Designing a helical minibinder against FliT

A helical protein surface that mixes exposed hydrocarbon with charged and polar groups poses a chemical problem: a binder must cover the greasy parts without stranding polar ones away from water. The target here was such a protein, flagellar FliT from Piscirickettsiaceae, and the starting design was an 88-residue minibinder. All structures and binding effects came from model predictions, so experiments might show something different.

Target sequence: MPSLALTKITLLSESKNLLTAIESESWQEYVALNSMFQQHLSEAIEEYKHALDDTLKELARDNDQIQELVKCKQQSLLEESKADFKRLKQLKAYVTPAE

Starting binder: MSESERIMARIKELIKEAREAIEKGDVKRFREIFEELLELGYKSGSEEVVDELFEINEAYVEKRLELLPEAANFHLSPENKKKIEKLL

Backbone model:
Amino acid sequence: MPSLALTKITLLSESKNLLTAIESESWQEYVALNSMFQQHLSEAIEEYKHALDDTLKELARDNDQIQELVKCKQQSLLEESKADFKRLKQLKAYVTPAE
Amino acid sequence: MSESERIMARIKELIKEAREAIEKGDVKRFREIFEELLELGYKSGSEEVVDELFEINEAYVEKRLELLPEAANFHLSPENKKKIEKLL
């Protein structure tokens, strides 16, 4: 088991890497990183318990940031989809024989 | 090879690449391909191409809608959230 100090650094770094993967929509990387992070977090909580309290609070803030990022991306996707659909309708009108 | 045949061949290639990008969740690559497909769609004048672009765009949106909620739900797994709540 890594030291408490190394455990804290590892967890915080992995959380930031997950945020970056979501921001860039690097989904294959996200899936692999998230699986390892959940295992590392679970083991760390069992080993270090309350010694991790401040780190866990920071991870919870990172989770809140990820939730907000996903909401922003979902809304951006909706707007992108509307714009793309309009562009495809314009193209369809262009190539469709008059009626 | 005529210009029309060259355009259709390029469209076919890009449609295949777009579907691969969707399967991988490669948003950046899909956006690049979509822009070129729109331009080539105008050059093709083909209603069949446009219909396929609608299908590809729908598949892309569905894939992203699948991936984004999964990320939100699993950054702190339900199991780890419970452990943290017990401590804090």

Each mutant was built on the best design so far, the incumbent, and compared with it. Mutations always refer to the binder, and the residues they touched belong to the target.

Mutant 1. F34L and L38I altered helix 2, where F34 lay against target D84 and L88, and L38 against R87. Affinity was expected to stay about level. L34 only grazed D84 while I38 reached L88, perhaps making up for the lost ring.

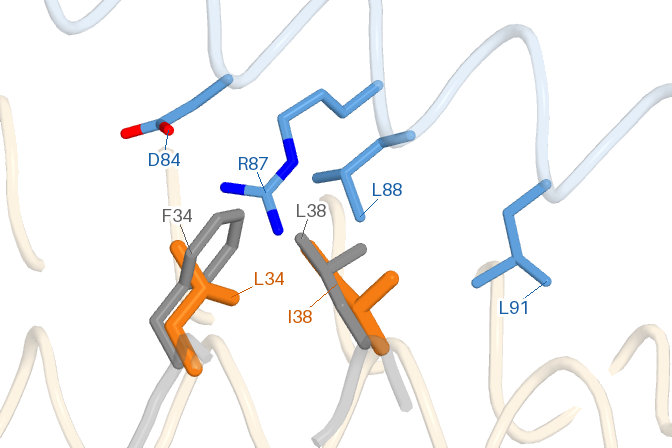
F34L and L38I near target D84, R87 and L88, with old side chains gray, new ones orange and target residues blue. Each close-up shows one of several predicted models, with close polar atoms joined by dashes; the text goes by what most predictions agree on, which may be fewer bonds.

Mutant 2. H75F replaced a helix 3 histidine resting on target L18, N63 and I66, and L88Q replaced the terminal leucine on D53, L56 and K57. No real change in affinity was predicted. F75 added contact with F37 while Q88 let go of the target, so a gain and a loss may have cancelled.

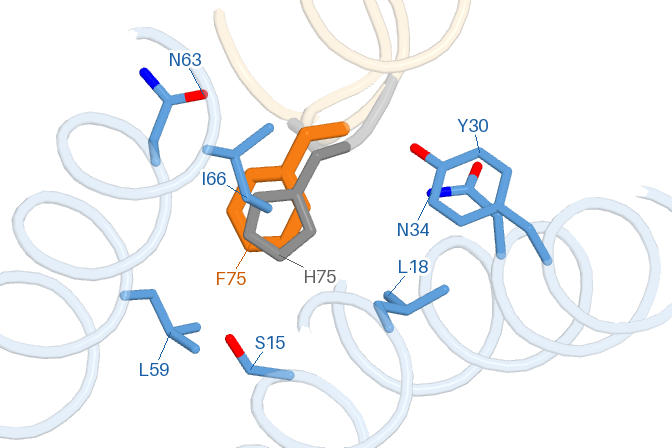
H75F among target L18, N63 and I66.

Mutant 3. F34L and H75F were combined, changing the rings on target D84 and L88 and on L18, N63 and I66, respectively. Predicted affinity held steady. F75 additionally reached S15, F37 and D62, but L34 kept only a faint touch on D84.

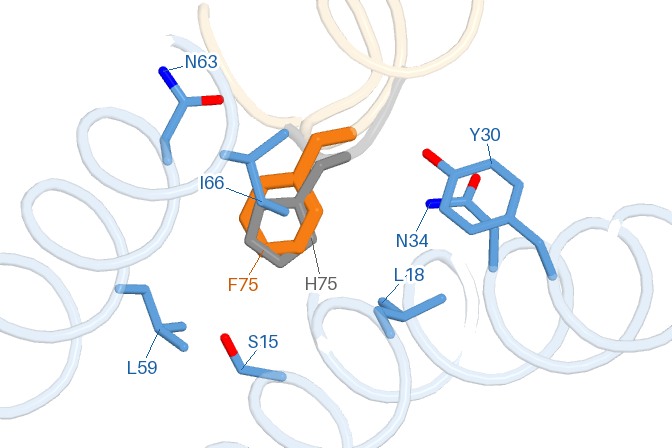
H75F near target S15, L18, N63 and I66.

Mutant 4. R31N removed helix 2 salt bridges to target E80 and D84. In helix 3, N57H changed a residue on L88, and E70D one with no lasting contact. The set was expected to leave affinity much as it was. N31 lost touch, but H57 hydrogen-bonded to D84, possibly compensating.

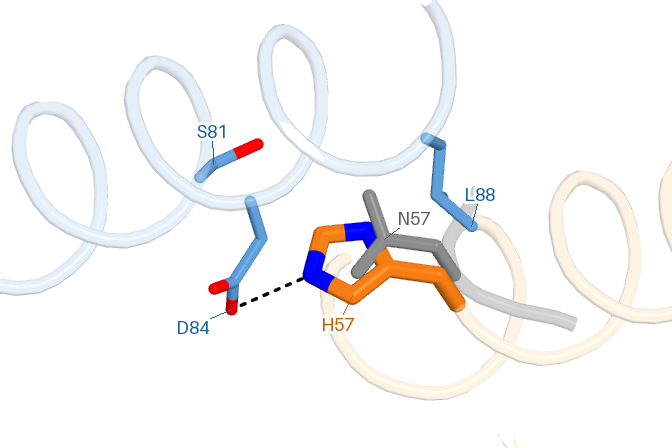
N57H beside target S81, D84 and L88.

Mutant 5. R31K changed the same arginine, F54I a helix 3 ring on target F85, L88 and K89, and R64H an arginine bridging E25 and E80. Together they were expected to reduce affinity. K31 retained only E80, I54 only L88, and H64 lay on W27 and L77 without salt bridges. Losing charge pairs and packing together was a plausible cause.

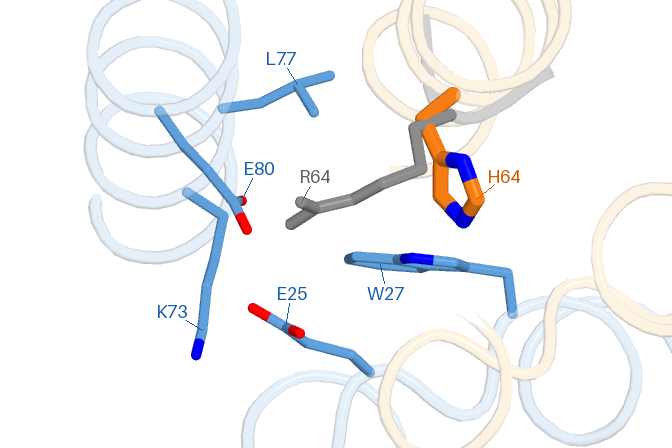
R64H near target E25, W27, L77 and E80.

Mutant 6. F34W enlarged the ring on target D84 and L88. In helix 3, V50K replaced a valine on L91, K92 and V95, and L67M a leucine on W27. A reduction in affinity was expected. W34 and K50 gained hydrogen bonds, but binder D51 lost its salt bridge to target K92. A lysine may have been ill-suited to a greasy patch already bordered by positive charge.

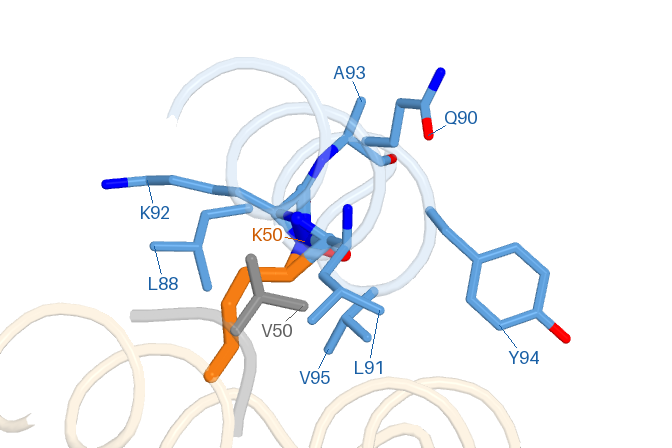
V50K against target L91, K92 and V95.

Mutant 7. R31K, at the salt bridges to target E80 and D84, accompanied L68M, at a helix 3 leucine on W27, K73 and Q74. The modelled effect on affinity was negligible. K31 still paired with E80, and methionine, a flexible nonpolar substitute, kept the leucine's partners.

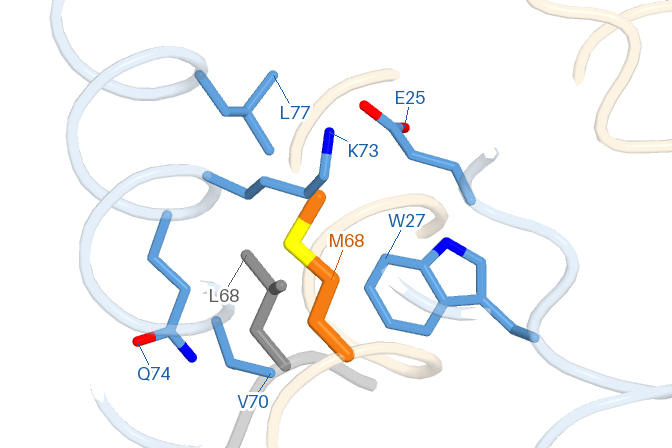
L68M beside target W27, K73 and Q74.

Mutant 8. R31M removed that charge altogether, F74S changed a helix 3 residue whose backbone bonded to target N34 and Q38, and L76F enlarged a loop residue on F37 and N63. Expected affinity hardly moved. M31 barely reached E80, S74 kept the Q38 bond, and F76 found L41, L59 and A60, perhaps offsetting the losses.

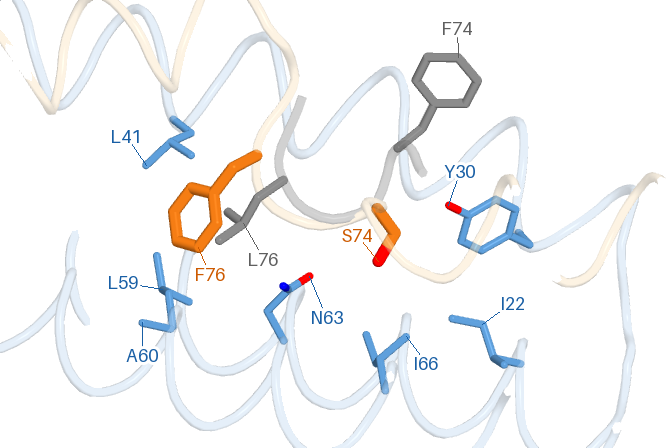
L76F and F74S near target Y30, L41, L59 and N63.

Mutant 9. R31H again changed the arginine paired with target E80 and D84, E47D shortened a helix 3 residue on V95, and F54R replaced the ring on F85, L88 and K89. The prediction was for similar affinity. H31 and R54 made little or no contact, but D47 gained a salt bridge to K92 and a hydrogen bond to T96, which may have balanced them.

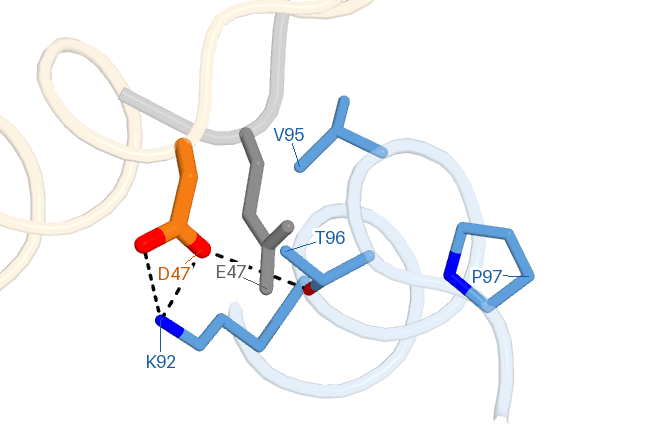
E47D near target K92, V95 and T96.

Mutant 10. F34V shrank the ring on target D84 and L88, while N80A removed a helix 4 amide that hydrogen-bonded to both the backbone and side chain of Q38. This pair was expected to reduce affinity. V34 lost contact, A80 could not make those bonds, and binder F74 lost its backbone bonds to target N34 and Q38. Disruption of this polar network probably contributed.

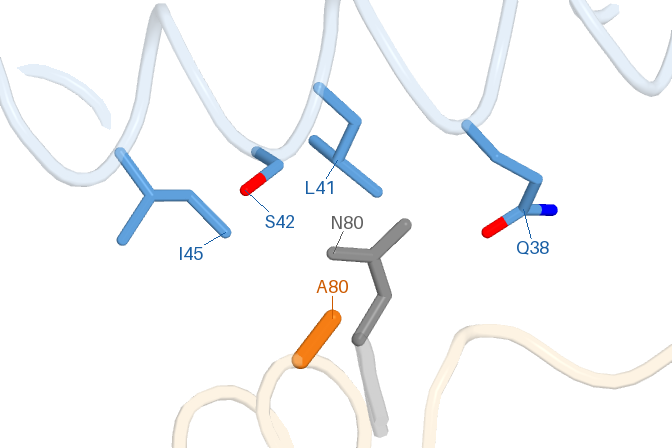
N80A near target Q38, L41 and S42.

Mutant 11. E39D changed a helix 2 residue with no stable contact. In helix 3, N57A replaced the asparagine on target L88, and P69A a proline brushing V70 and Q74. The combination was expected to enhance affinity greatly and became the incumbent. A57 lay against F85, and binder L38 reached target L88, modest changes that did not explain so large a gain. Alanine favors helices more than asparagine or proline does, so a steadier helix 3 was one possibility, though no mutation was tested alone.

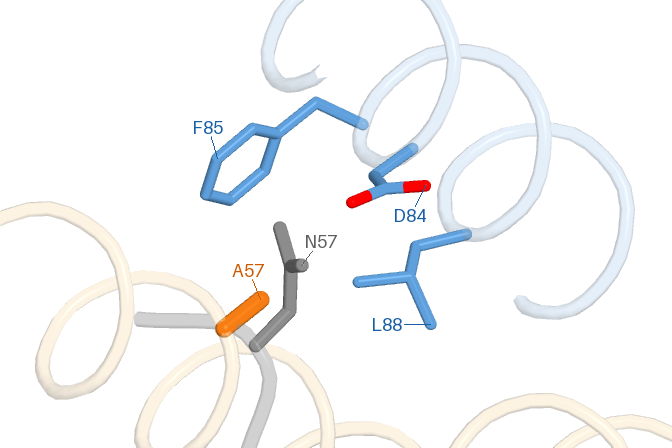
N57A beside target D84, F85 and L88.

Mutant 12. On this new background, R31M removed the salt bridges to target E80 and D84, L53I changed a helix 3 contact with L88, and L68S replaced the leucine on W27, V70, K73 and Q74. Expected affinity fell sharply. M31 lost contact and I53 kept L88, while S68 hydrogen-bonded to Q74 but gave up V70 and K73. Since R31M had been tolerated in mutant 8, lost bulk at position 68 was a likely contributor.

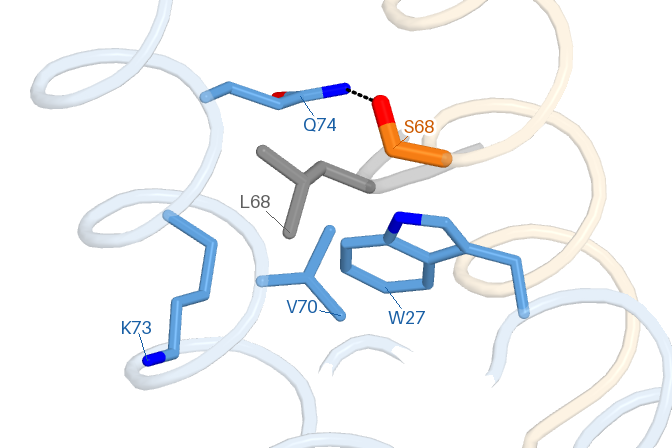
L68S among target W27, V70, K73 and Q74.

Mutant 13. K24L changed a helix 1 residue on target Q28, while L67I and L68F changed the two leucines on W27. These mutations were expected to reduce affinity. L24 only skimmed Q28, I67 stayed on W27, and F68 traded W27 and V70 for L77. Poorer coverage of the tryptophan may have mattered, as may isoleucine's weaker preference for helices.

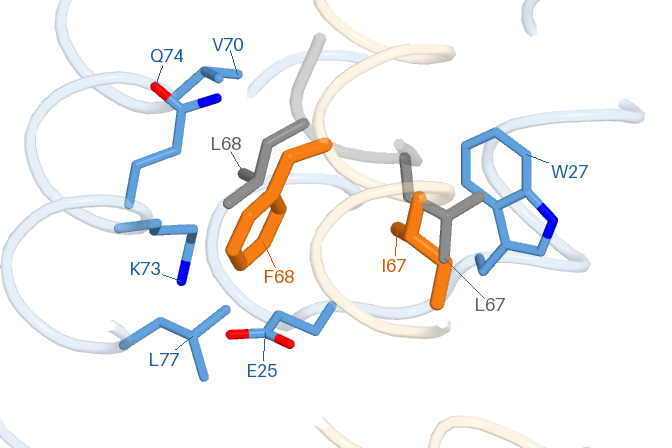
L67I and L68F near target W27, K73, Q74 and L77.

Mutant 14. L76F enlarged the loop leucine, by then only grazing target F37, Q38 and L41, and L87I changed a helix 4 residue on I45, K49 and H50. No appreciable shift in affinity was expected. F76 settled on L41, L59 and A60, while I87 lost I45 and bonded to H50 through its backbone, apparently an even exchange.

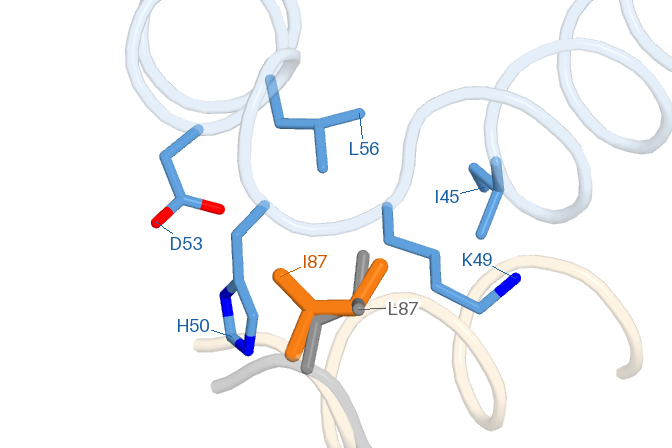
L87I near target I45, K49 and H50.

Mutant 15. L68Y replaced the leucine on target W27, V70, K73 and Q74, and L87H the one on I45, K49 and H50. Computed affinity remained comparable. H87 kept K49 and H50. Unlike F68, Y68 retained W27 and hydrogen-bonded to E25, which may explain why this ring was tolerated.

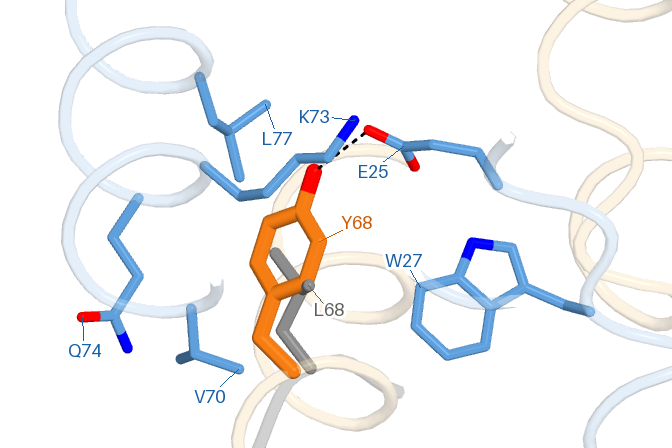
L68Y near target E25, W27, K73 and Q74.

Mutant 16. F74L changed a residue whose backbone bonded to target Q38. H75F replaced a histidine then hydrogen-bonded to S15 and N63 and resting on L18, F37 and I66. The pair was expected to enhance affinity and became the incumbent. L74's backbone bonded to N34, while F75 gave up the histidine's side-chain bonds, packed more broadly and added a backbone bond to Y30. Phenylalanine plausibly suited this partly nonpolar pocket, but mutants 2 and 3 had carried it without benefit, so F74L or the new background may have mattered too.

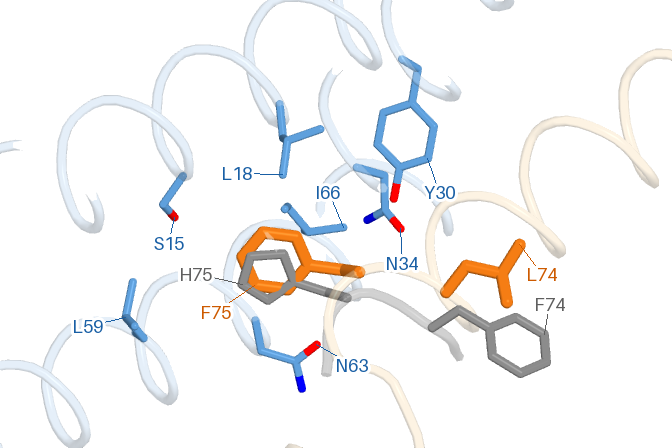
H75F and F74L near target L18, Y30, N34 and I66.

Mutant 17. L38E put a charge where leucine lay on target R87 and L88, L67M changed a W27 contact, and A71L enlarged a helix 3 alanine nestled against I22, W27 and Y30. A large reduction in affinity was expected. E38 paired with R87, but sat near the like-charged D84, and binder E35 lost its own R87 salt bridge. M67 kept W27, while L71 lost I22. Repulsion and crowding were both plausible causes.

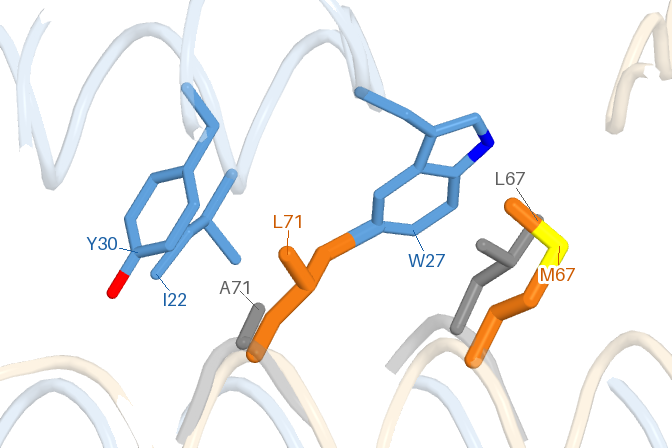
A71L and L67M near target I22, W27 and Y30.

Mutant 18. E35Y replaced the helix 2 glutamate paired with target R87, and K81H a helix 4 residue without stable contact. Affinity was predicted to be essentially unaffected. H81 stayed clear of the target, and Y35 lay against R87, suggesting that packing could stand in for the salt bridge.

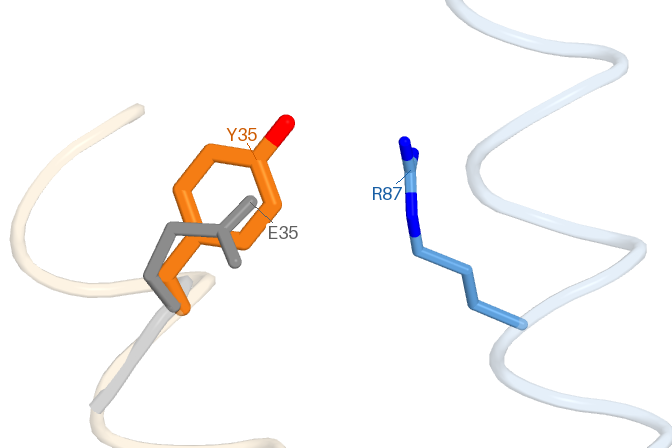
E35Y beside target R87.

Mutant 19. V61I enlarged a helix 3 valine on target L77, and A71G removed the methyl against I22, W27 and Y30. This mutant was expected to bind about as well as the incumbent. I61 shifted to S81 and F85, and G71 kept only its backbone bond to Y30. Position 71 may have tolerated shrinking better than growth.

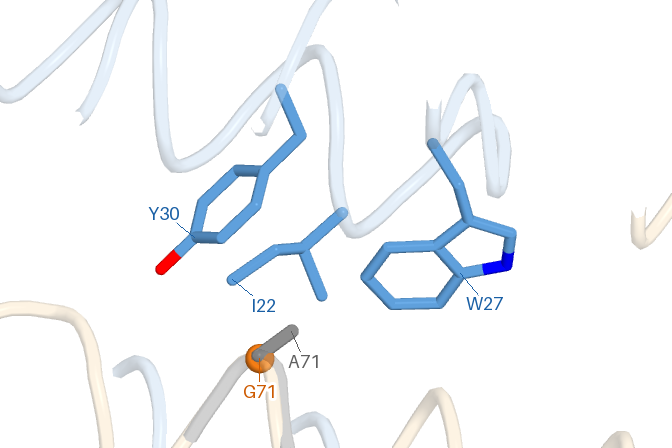
A71G near target I22, W27 and Y30.

The best design was mutant 16, carrying E39D, N57A, P69A, F74L and H75F. Its interface was modelled with confidence, and its predicted affinity was far above that of the start.

Final binder: MSESERIMARIKELIKEAREAIEKGDVKRFREIFEELLDLGYKSGSEEVVDELFEIAEAYVEKRLELLAEAANLFLSPENKKKIEKLL

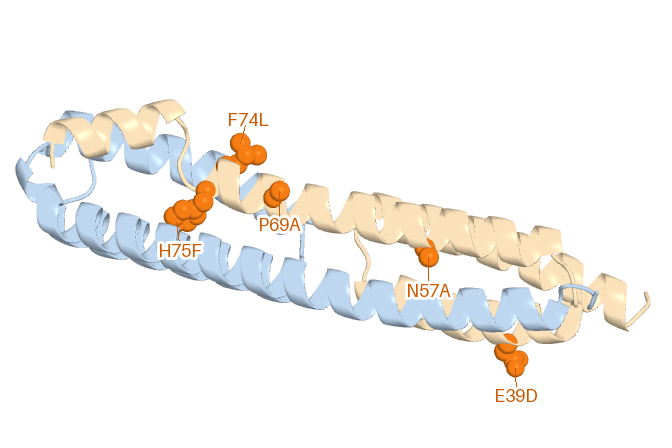
The final complex, with the target pale blue, the binder pale orange and the changed side chains as orange spheres.

For this target, the predictions favored a long, mostly nonpolar binding face edged with polar partners. Binder F34, L38, V50, L53 and F54 covered the target stretch from D84 to V95. Binder L67 and a bulky residue at 68 covered target W27, with a small residue at 71 alongside, and binder F75 lay against target L18, F37 and I66. The favored designs had alanines at binder positions 57 and 69, and kept N80 bonded to target Q38 and R64 paired with target E25 and E80. Binder positions 31, 35, 76 and 87 were more forgiving.

Changes to avoid included charge at binder positions 38 or 50, serine at 68, a large side chain at 71, and loss of the polar groups at 64 or 80. Each came with other mutations, so these warnings remained inferences from the predictions.